The target was Kunitz-type U19-barytoxin-Tl1a from Trittame loki.

Target sequence: NQADVVPSDCNLPADAGMCYAYFPMFFYDASSRKCLNFIYGGCGGNANRFWSEAECMEKCGGGGGGGGSSDGSQKTAKMLNLDLGDICSLEKKVGPCKAHMPRYYFNRETGLCEEFIYGGCSGNHNNFQTKEQCESFCAPGNSPRPEEETRKRTKQSY

Starting minibinder sequence: SSLIEFLLRIFMERAKKASPKELRKMLMQAYKNADSFKMFEEIMQQFLELSKDKKINKIVREFIEEVKAQQ

Here is the predicted structure of the unmutated complex.
């Protein structure tokens, strides 16, 4: 819940913090007026950090209506009362059936889409048929953006 | 398939579990959350293209016409 985010927080830089976990998240980039991916380390950081692009655009994008989605999916998720971040945060659920159905879920602890064997019934929506589908929904920023895509690698604070 | 189609299938699973009264509440919430009636209508028409459930589709079409008459 990012209810405490204020408009000035949307101008803060992406800040991975001081831990070394691998949490694909979003920050608002005021210059492009878009929510972009970055890898959060798990501790520290600042308030310009969101689990989903939809949440990031909701909290920060109101001032200019930046591009939040290439196919309108965020507006559709809002309309349908679906929170993509909540889906990606669900625990994997094998269910009670005994089928052997290889599927993918987003593991929030590792920040990766990982395989599991779904039982065939009574699962949840953190359950994707392909790794690519899972990555498209939950980990679209599993790219080296913050550390490798800049003009040069940023140094520590000096 | 597209991310919009994925979202509509989740909504459809929820609609299948809902009573007619609950489904109408879901549709009213979607209408209120939409940026415009045009957006609401476009997304719900895509839902109707995907859905094969005659009972759900009847409720959805009736709701669309009801709110359209209010525009």
């Amino acid at each position: 819940n990012q209810a405490d985010v204020v408009p000035s927080d949307c101008n803060l830089p992406a800040d991975a913090g001081m831990c070394y976990a691998y949490f694909p998240m979003f920050f608002y980039d005021a210059s492009s007026r878009k929510c972009l991916n970055f890898i959060y380390g798990g501790c520290g950081g600042n308030a310009n950090r969101f689990w989903s692009e939809a949440e990031c655009m909701e909290k920060c994008g109101g001032g200019g209506g930046g591009g939040g989605s290439s196919d309108g999916s965020q507006k559709t998720a809002k309309m349908l009362n679906l929170d993509l971040g909540d889906i990606c945060s669900l625990e994997k659920k094998v269910g009670p059936c005994k089928a052997h159905m290889p599927r993918y879920y987003f593991n929030r602890e590792t920040g990766l889409c990982e395989e599991f064997i779904y039982g065939g019934c009574s699962g949840n929506h953190n359950n994707f048929q392909t790794k690519e589908q899972c990555e498209s929904f939950c980990a679209p920023g599993n790219s080296p953006r913050p550390e490798e895509e800049t003009r040069k690698r940023t140094k520590q604070s000096y | 398939s597209s991310l919009i189609e994925f979202l509509l299938r989740i909504f459809m699973e929820r609609a299948k579990k809902a009573s007619p009264k609950e489904l109408r509440k879901m549709l009213m919430q979607a209408y209120k959350n939409a940026d415009s009636f045009k957006m609401f209508e476009e997304i719900m028409q895509q839902f109707l293209e995907l859905s094969k459930d005659k009972k759900i589709n009847k409720i959805v079409r009736e709701f669309i016409e009801e709110v359209k008459a209010q525009q």

All structures and effects on binding described here were a prediction model's presumably reasonable guesses, and none was measured.

## Variant 1: R14H

The substitution R14H, in the binder's first helix, underperformed the starting design in silico. R14 had hydrogen-bonded to the backbone of target N81 and rested against target L82. Histidine is shorter than arginine and usually uncharged, so it may have been unable to reach that backbone. It could not be placed reliably in the model, however, which left this explanation tentative. The starting design remained the current lead.

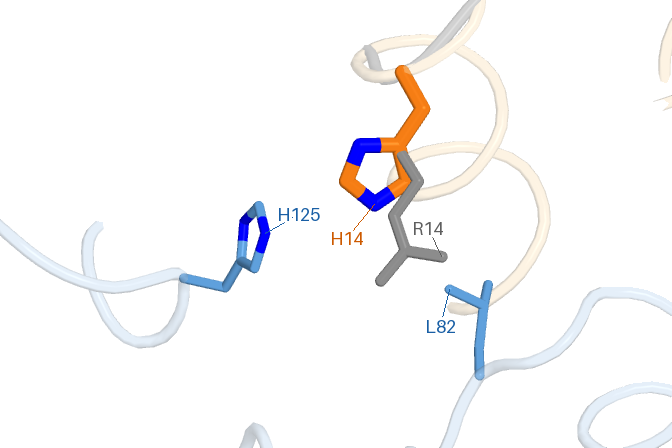
R14H is shown near target L82 and H125, with the old binder laid onto the new pose, the old side chain in gray, the new one in orange and target residues in blue. In every panel, a dashed line is a polar contact in that particular model; the description keeps to bonds found in a majority of the models.

## Variant 2: L8I

L8I, also in helix 1, made no appreciable difference in silico and was not kept. Both leucine and its isomer isoleucine only grazed target L80, so moving the branch of the side chain probably had little to disturb. Elsewhere, binder F6 gained contact with target I87 and H125, while binder R14 traded its contact with target L82 for a hydrogen bond to the L80 backbone.

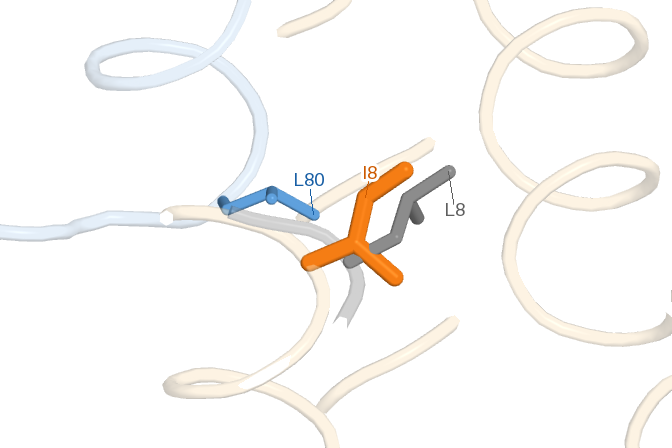
L8I is shown beside target L80.

## Variant 3: A30S

With A30S in helix 2, the binder performed about level with the current lead in silico. Alanine had sat against target M79, and serine preserved that contact while adding a hydrogen bond to the M79 backbone. Meanwhile, binder N33 lost its hydrogen bond to the backbone of target K78, and binder R14 lost contact with target L82. These changes may have offset one another. A30 stayed.

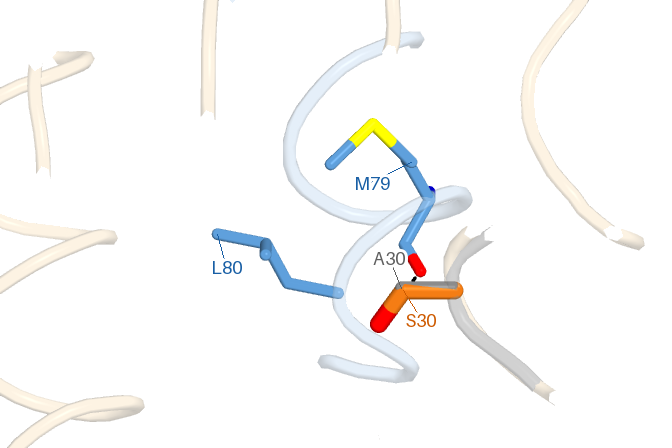
A30S is shown with target M79 and L80, the old binder overlaid on the new pose.

## Variant 4: F6K

F6K, in helix 1, outperformed the current lead in silico and replaced it. Phenylalanine had lain against the aromatic target residues F128 and F137. Lysine retained both contacts and also hydrogen-bonded to the backbones of target H125 and N127. Although charged at its tip, lysine has a long hydrocarbon stem that can lie along aromatic rings. The predicted gain plausibly came from adding polar bonds without giving up the nonpolar contact.

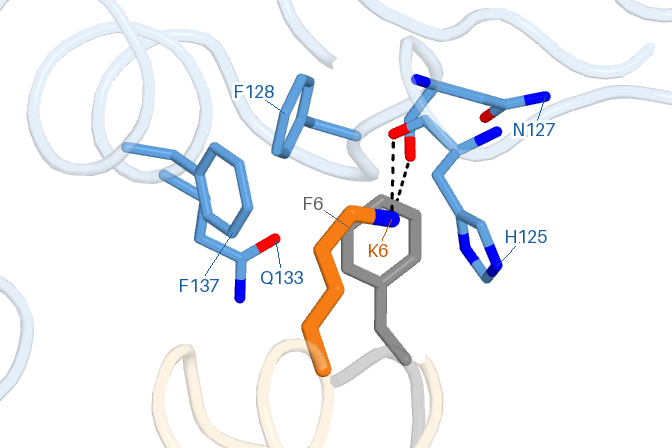
F6K is shown among target H125, N127, F128, Q133 and F137.

## Variant 5: M39T

The helix 3 substitution M39T was expected neither to help nor to hurt. Methionine had touched target K75 and M79, whereas the shorter threonine made no consistent contact with the target. In helix 1, binder L3 switched from target F137 to F128, and binder F11 reached target L82. Either the methionine contacts contributed little, or these shifts made up for them. The current lead kept M39.

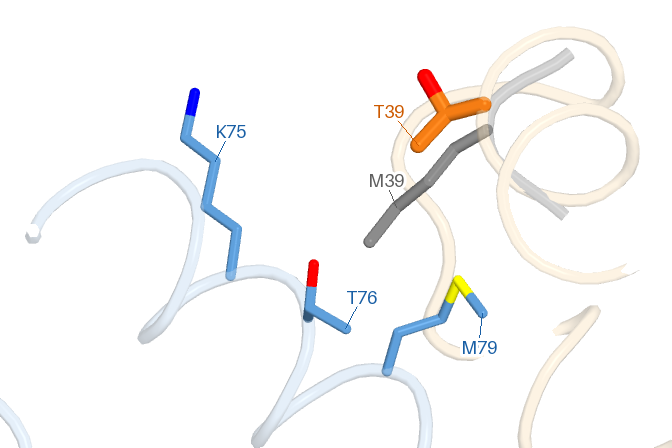
M39T is shown with target K75, T76 and M79.

## Variant 6: K6G

K6G removed the side chain at position 6 of helix 1, and the variant underperformed in silico. Glycine hydrogen-bonded to target H125 through its own backbone, but lysine's bond to target N127 and its contacts with target F128 and F137 were gone. Binder E13 also lost a hydrogen bond to target H125.

New contacts elsewhere, including a salt bridge from binder R14 to target D86, did not compensate. The missing side chain was a likely cause, and glycine's tendency to destabilize helices may have added to the cost. K6 was retained.

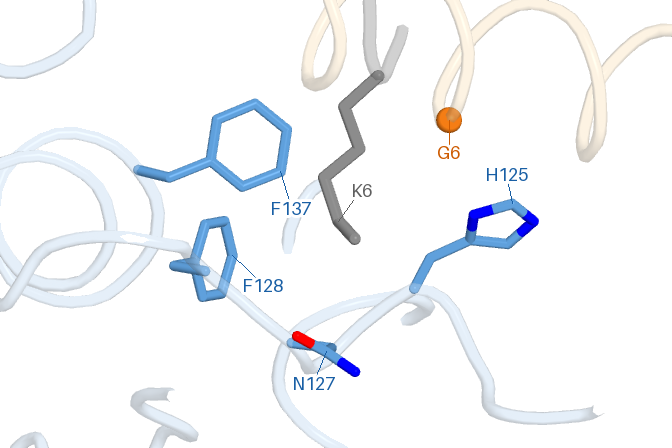
K6G is shown with target H125, N127, F128 and F137.

## Variant 7: L3N

Near the start of helix 1, L3N was expected to help, and this variant became the current lead, carrying both N3 and K6. Leucine had touched target S73, S136 and F137. Asparagine gave up S73, stayed against F137 and formed a hydrogen bond with S136. A site bordered by serine hydroxyls probably suited an amide better than a purely hydrocarbon side chain of similar size.

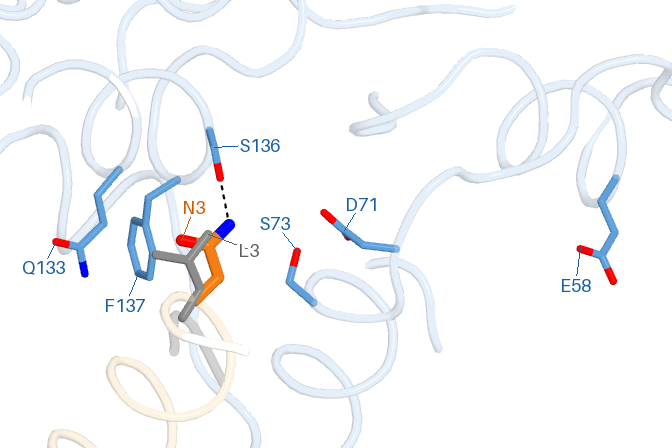
L3N is shown among target E58, D71, S73, Q133, S136 and F137.

## Variant 8: K6F

K6F restored the original residue in helix 1 and slightly outperformed the current lead in silico. Phenylalanine kept the contacts with target F128 and F137, but lost lysine's contact with target H125 and its hydrogen bonds to the H125 and N127 backbones. The backbone of binder S2 gained a hydrogen bond to target Q133.

Lysine had been preferred when binder position 3 was leucine, so the better residue at position 6 may have depended on its neighbor one helical turn away. The small margin called for caution in that reading. The variant with N3 and F6 became the current lead.

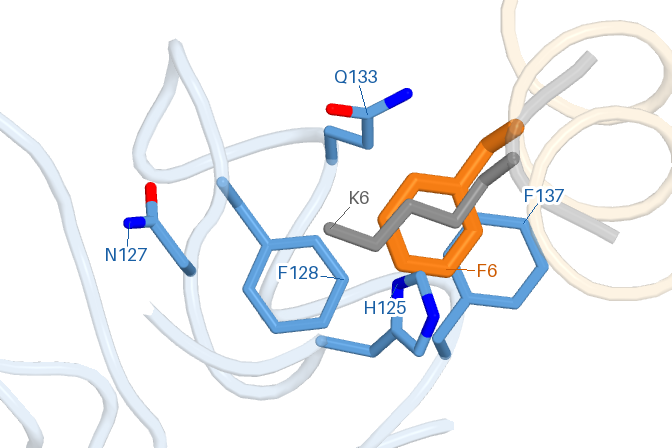
K6F is shown among target H125, N127, F128, Q133 and F137.

## Variant 9: A30N

In silico, A30N in helix 2 roughly matched the current lead and was not adopted. The larger asparagine touched target L80 as well as M79, which alanine had already reached. Some contacts appeared elsewhere, including binder L8 against target L80, but binder N33 again lost its hydrogen bond to the backbone of target K78. As with serine, a polar residue at position 30 seemed to exchange contacts without net benefit.

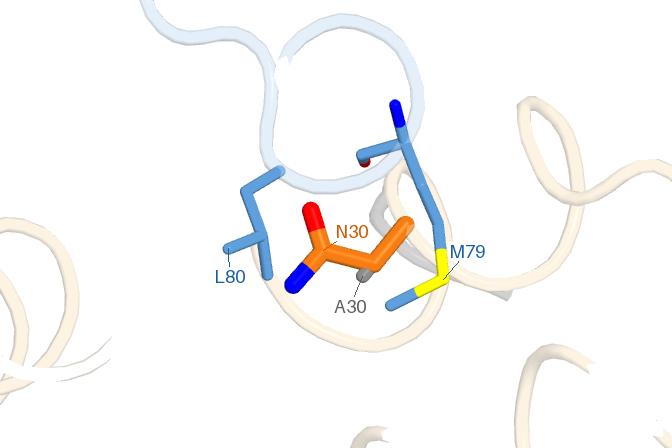
A30N is shown beside target M79 and L80.

## Variant 10: M39Y

M39Y placed an aromatic ring in helix 3 and left performance in silico essentially unchanged. Tyrosine preserved methionine's contacts with target K75 and M79 and added hydrogen bonds to target T76 and the backbone of target G72. Binder D35 gained a salt bridge with target K78, while binder I4 lost its contacts with target S73 and T76.

Since neither threonine's lost contacts nor tyrosine's added ones changed the outcome, position 39 appeared tolerant. M39 was left in place.

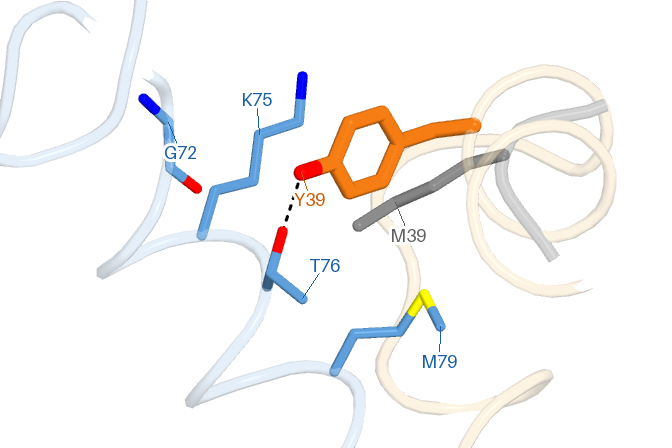
M39Y is shown with target G72, K75, T76 and M79.

## Variant 11: I10M

I10M, in the middle of helix 1, was expected to hurt and was set aside. Isoleucine and methionine both touched target L82, I87 and H125, so the contact partners alone did not explain the result. Compact, branched isoleucine may have fitted this largely nonpolar patch better than flexible methionine. Alongside some gains elsewhere, binder N3 lost a hydrogen bond to target D71 and binder R14 lost contact with target L82, which may also have mattered.

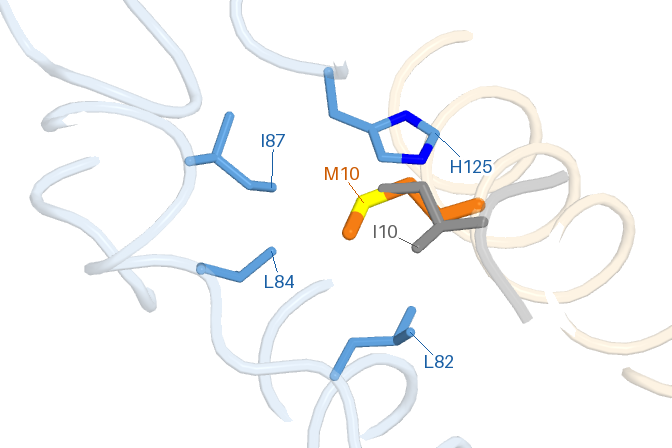
I10M is shown among target L82, L84, I87 and H125.

## Variant 12: L8M

The variant carrying L8M in helix 1 underperformed in silico, so L8 stayed. Like leucine, methionine only brushed target L80, and the local contacts offered no explanation. The binder's N-terminus did change its partners: S1 and S2 lost hydrogen bonds to target D71 and Q133, respectively, while N3 gained one to the backbone of target G68. Whether those changes caused the decline was unclear.

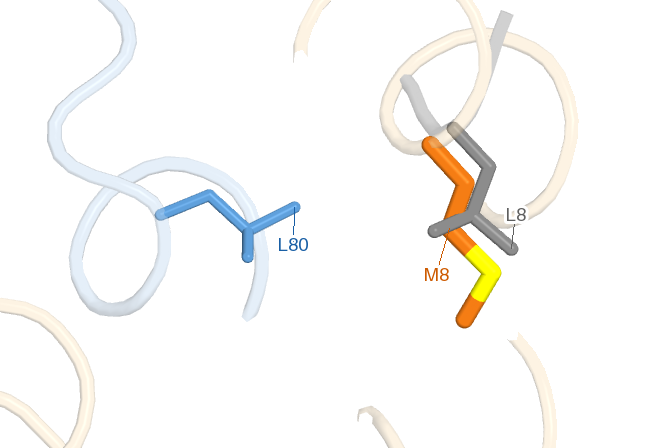
L8M is shown beside target L80.

## Variant 13: F6V

With F6V in helix 1, the binder underperformed the current lead in silico by a wide margin. Phenylalanine had spanned target F128 and F137, whereas valine reached only F137. Binder S1, S2 and N3 also lost their hydrogen bonds to target D71 or Q133, and N3 bonded instead to the backbones of target G67 and G68.

Valine, like glycine, lacked the reach to F128 that phenylalanine and lysine shared, which suggested that length mattered here. Valine's branching close to the backbone also suits helices poorly. F6 was kept.

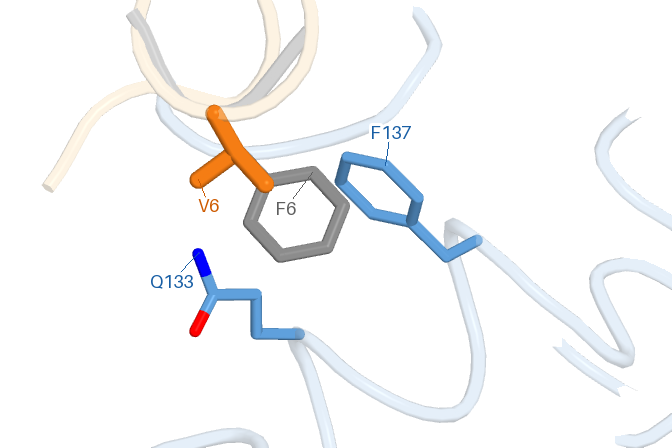
F6V is shown with target Q133 and F137, the old binder overlaid on the new pose.

## Variant 14: N33V

N33V, at the end of helix 2, came out about even with the current lead in silico. Asparagine had hydrogen-bonded to the backbone of target K78 and touched target M79. Valine's side chain cannot form that bond, but it lay against both residues. The hydrogen bond therefore seemed dispensable, or replaceable by nonpolar contact. The substitution was not carried forward.

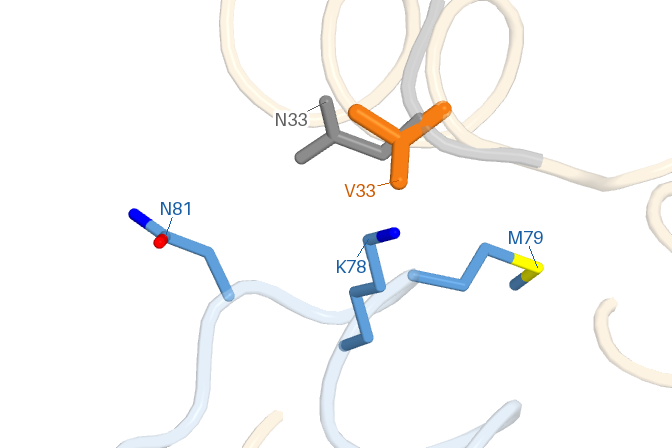
N33V is shown with target K78, M79 and N81.

## The final design

The best design overall was variant 8: SSNIEFLLRIFMERAKKASPKELRKMLMQAYKNADSFKMFEEIMQQFLELSKDKKINKIVREFIEEVKAQQ

It far outperformed the starting design in silico, although its interface was predicted with only moderate confidence. Because K6F reversed F6K, the sole net substitution was L3N. In the final model, binder N3 lay against target F137 and hydrogen-bonded to target D71, rather than to S136 as when it was first introduced.

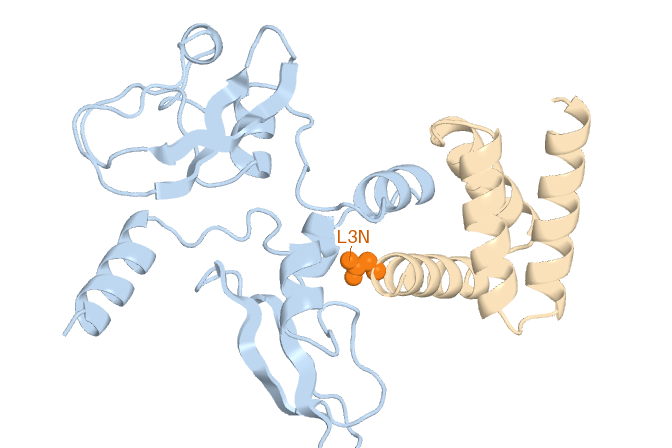
The whole final complex is shown with the target in pale blue, the binder in pale orange and the side chain changed by L3N as orange spheres.

## What this target wants from a binder

The predictions were most sensitive to binder helix 1. At position 3, they favored asparagine over leucine, probably because it could touch target F137 while bonding to a polar neighbor. At position 6, they favored a side chain long enough to reach both target F128 and F137. Phenylalanine and lysine both served, with a slight edge for phenylalanine alongside N3. They also preferred isoleucine at position 10, against target L82, I87 and H125, and arginine at position 14, reaching the backbones of target L80 and N81. Binder L7 and F11 extended this nonpolar face but were never varied.

A second patch, made of binder A30, N33, A34, M39, F40 and I43, surrounded target M79, with binder D35 forming a salt bridge to target K75. The substitutions tried at positions 30, 33 and 39 were neutral in silico, even when they added hydrogen bonds.

The predictions argued against glycine and especially valine at binder position 6, histidine at 14, and methionine at 10 or 8, though isoleucine was tolerated at 8.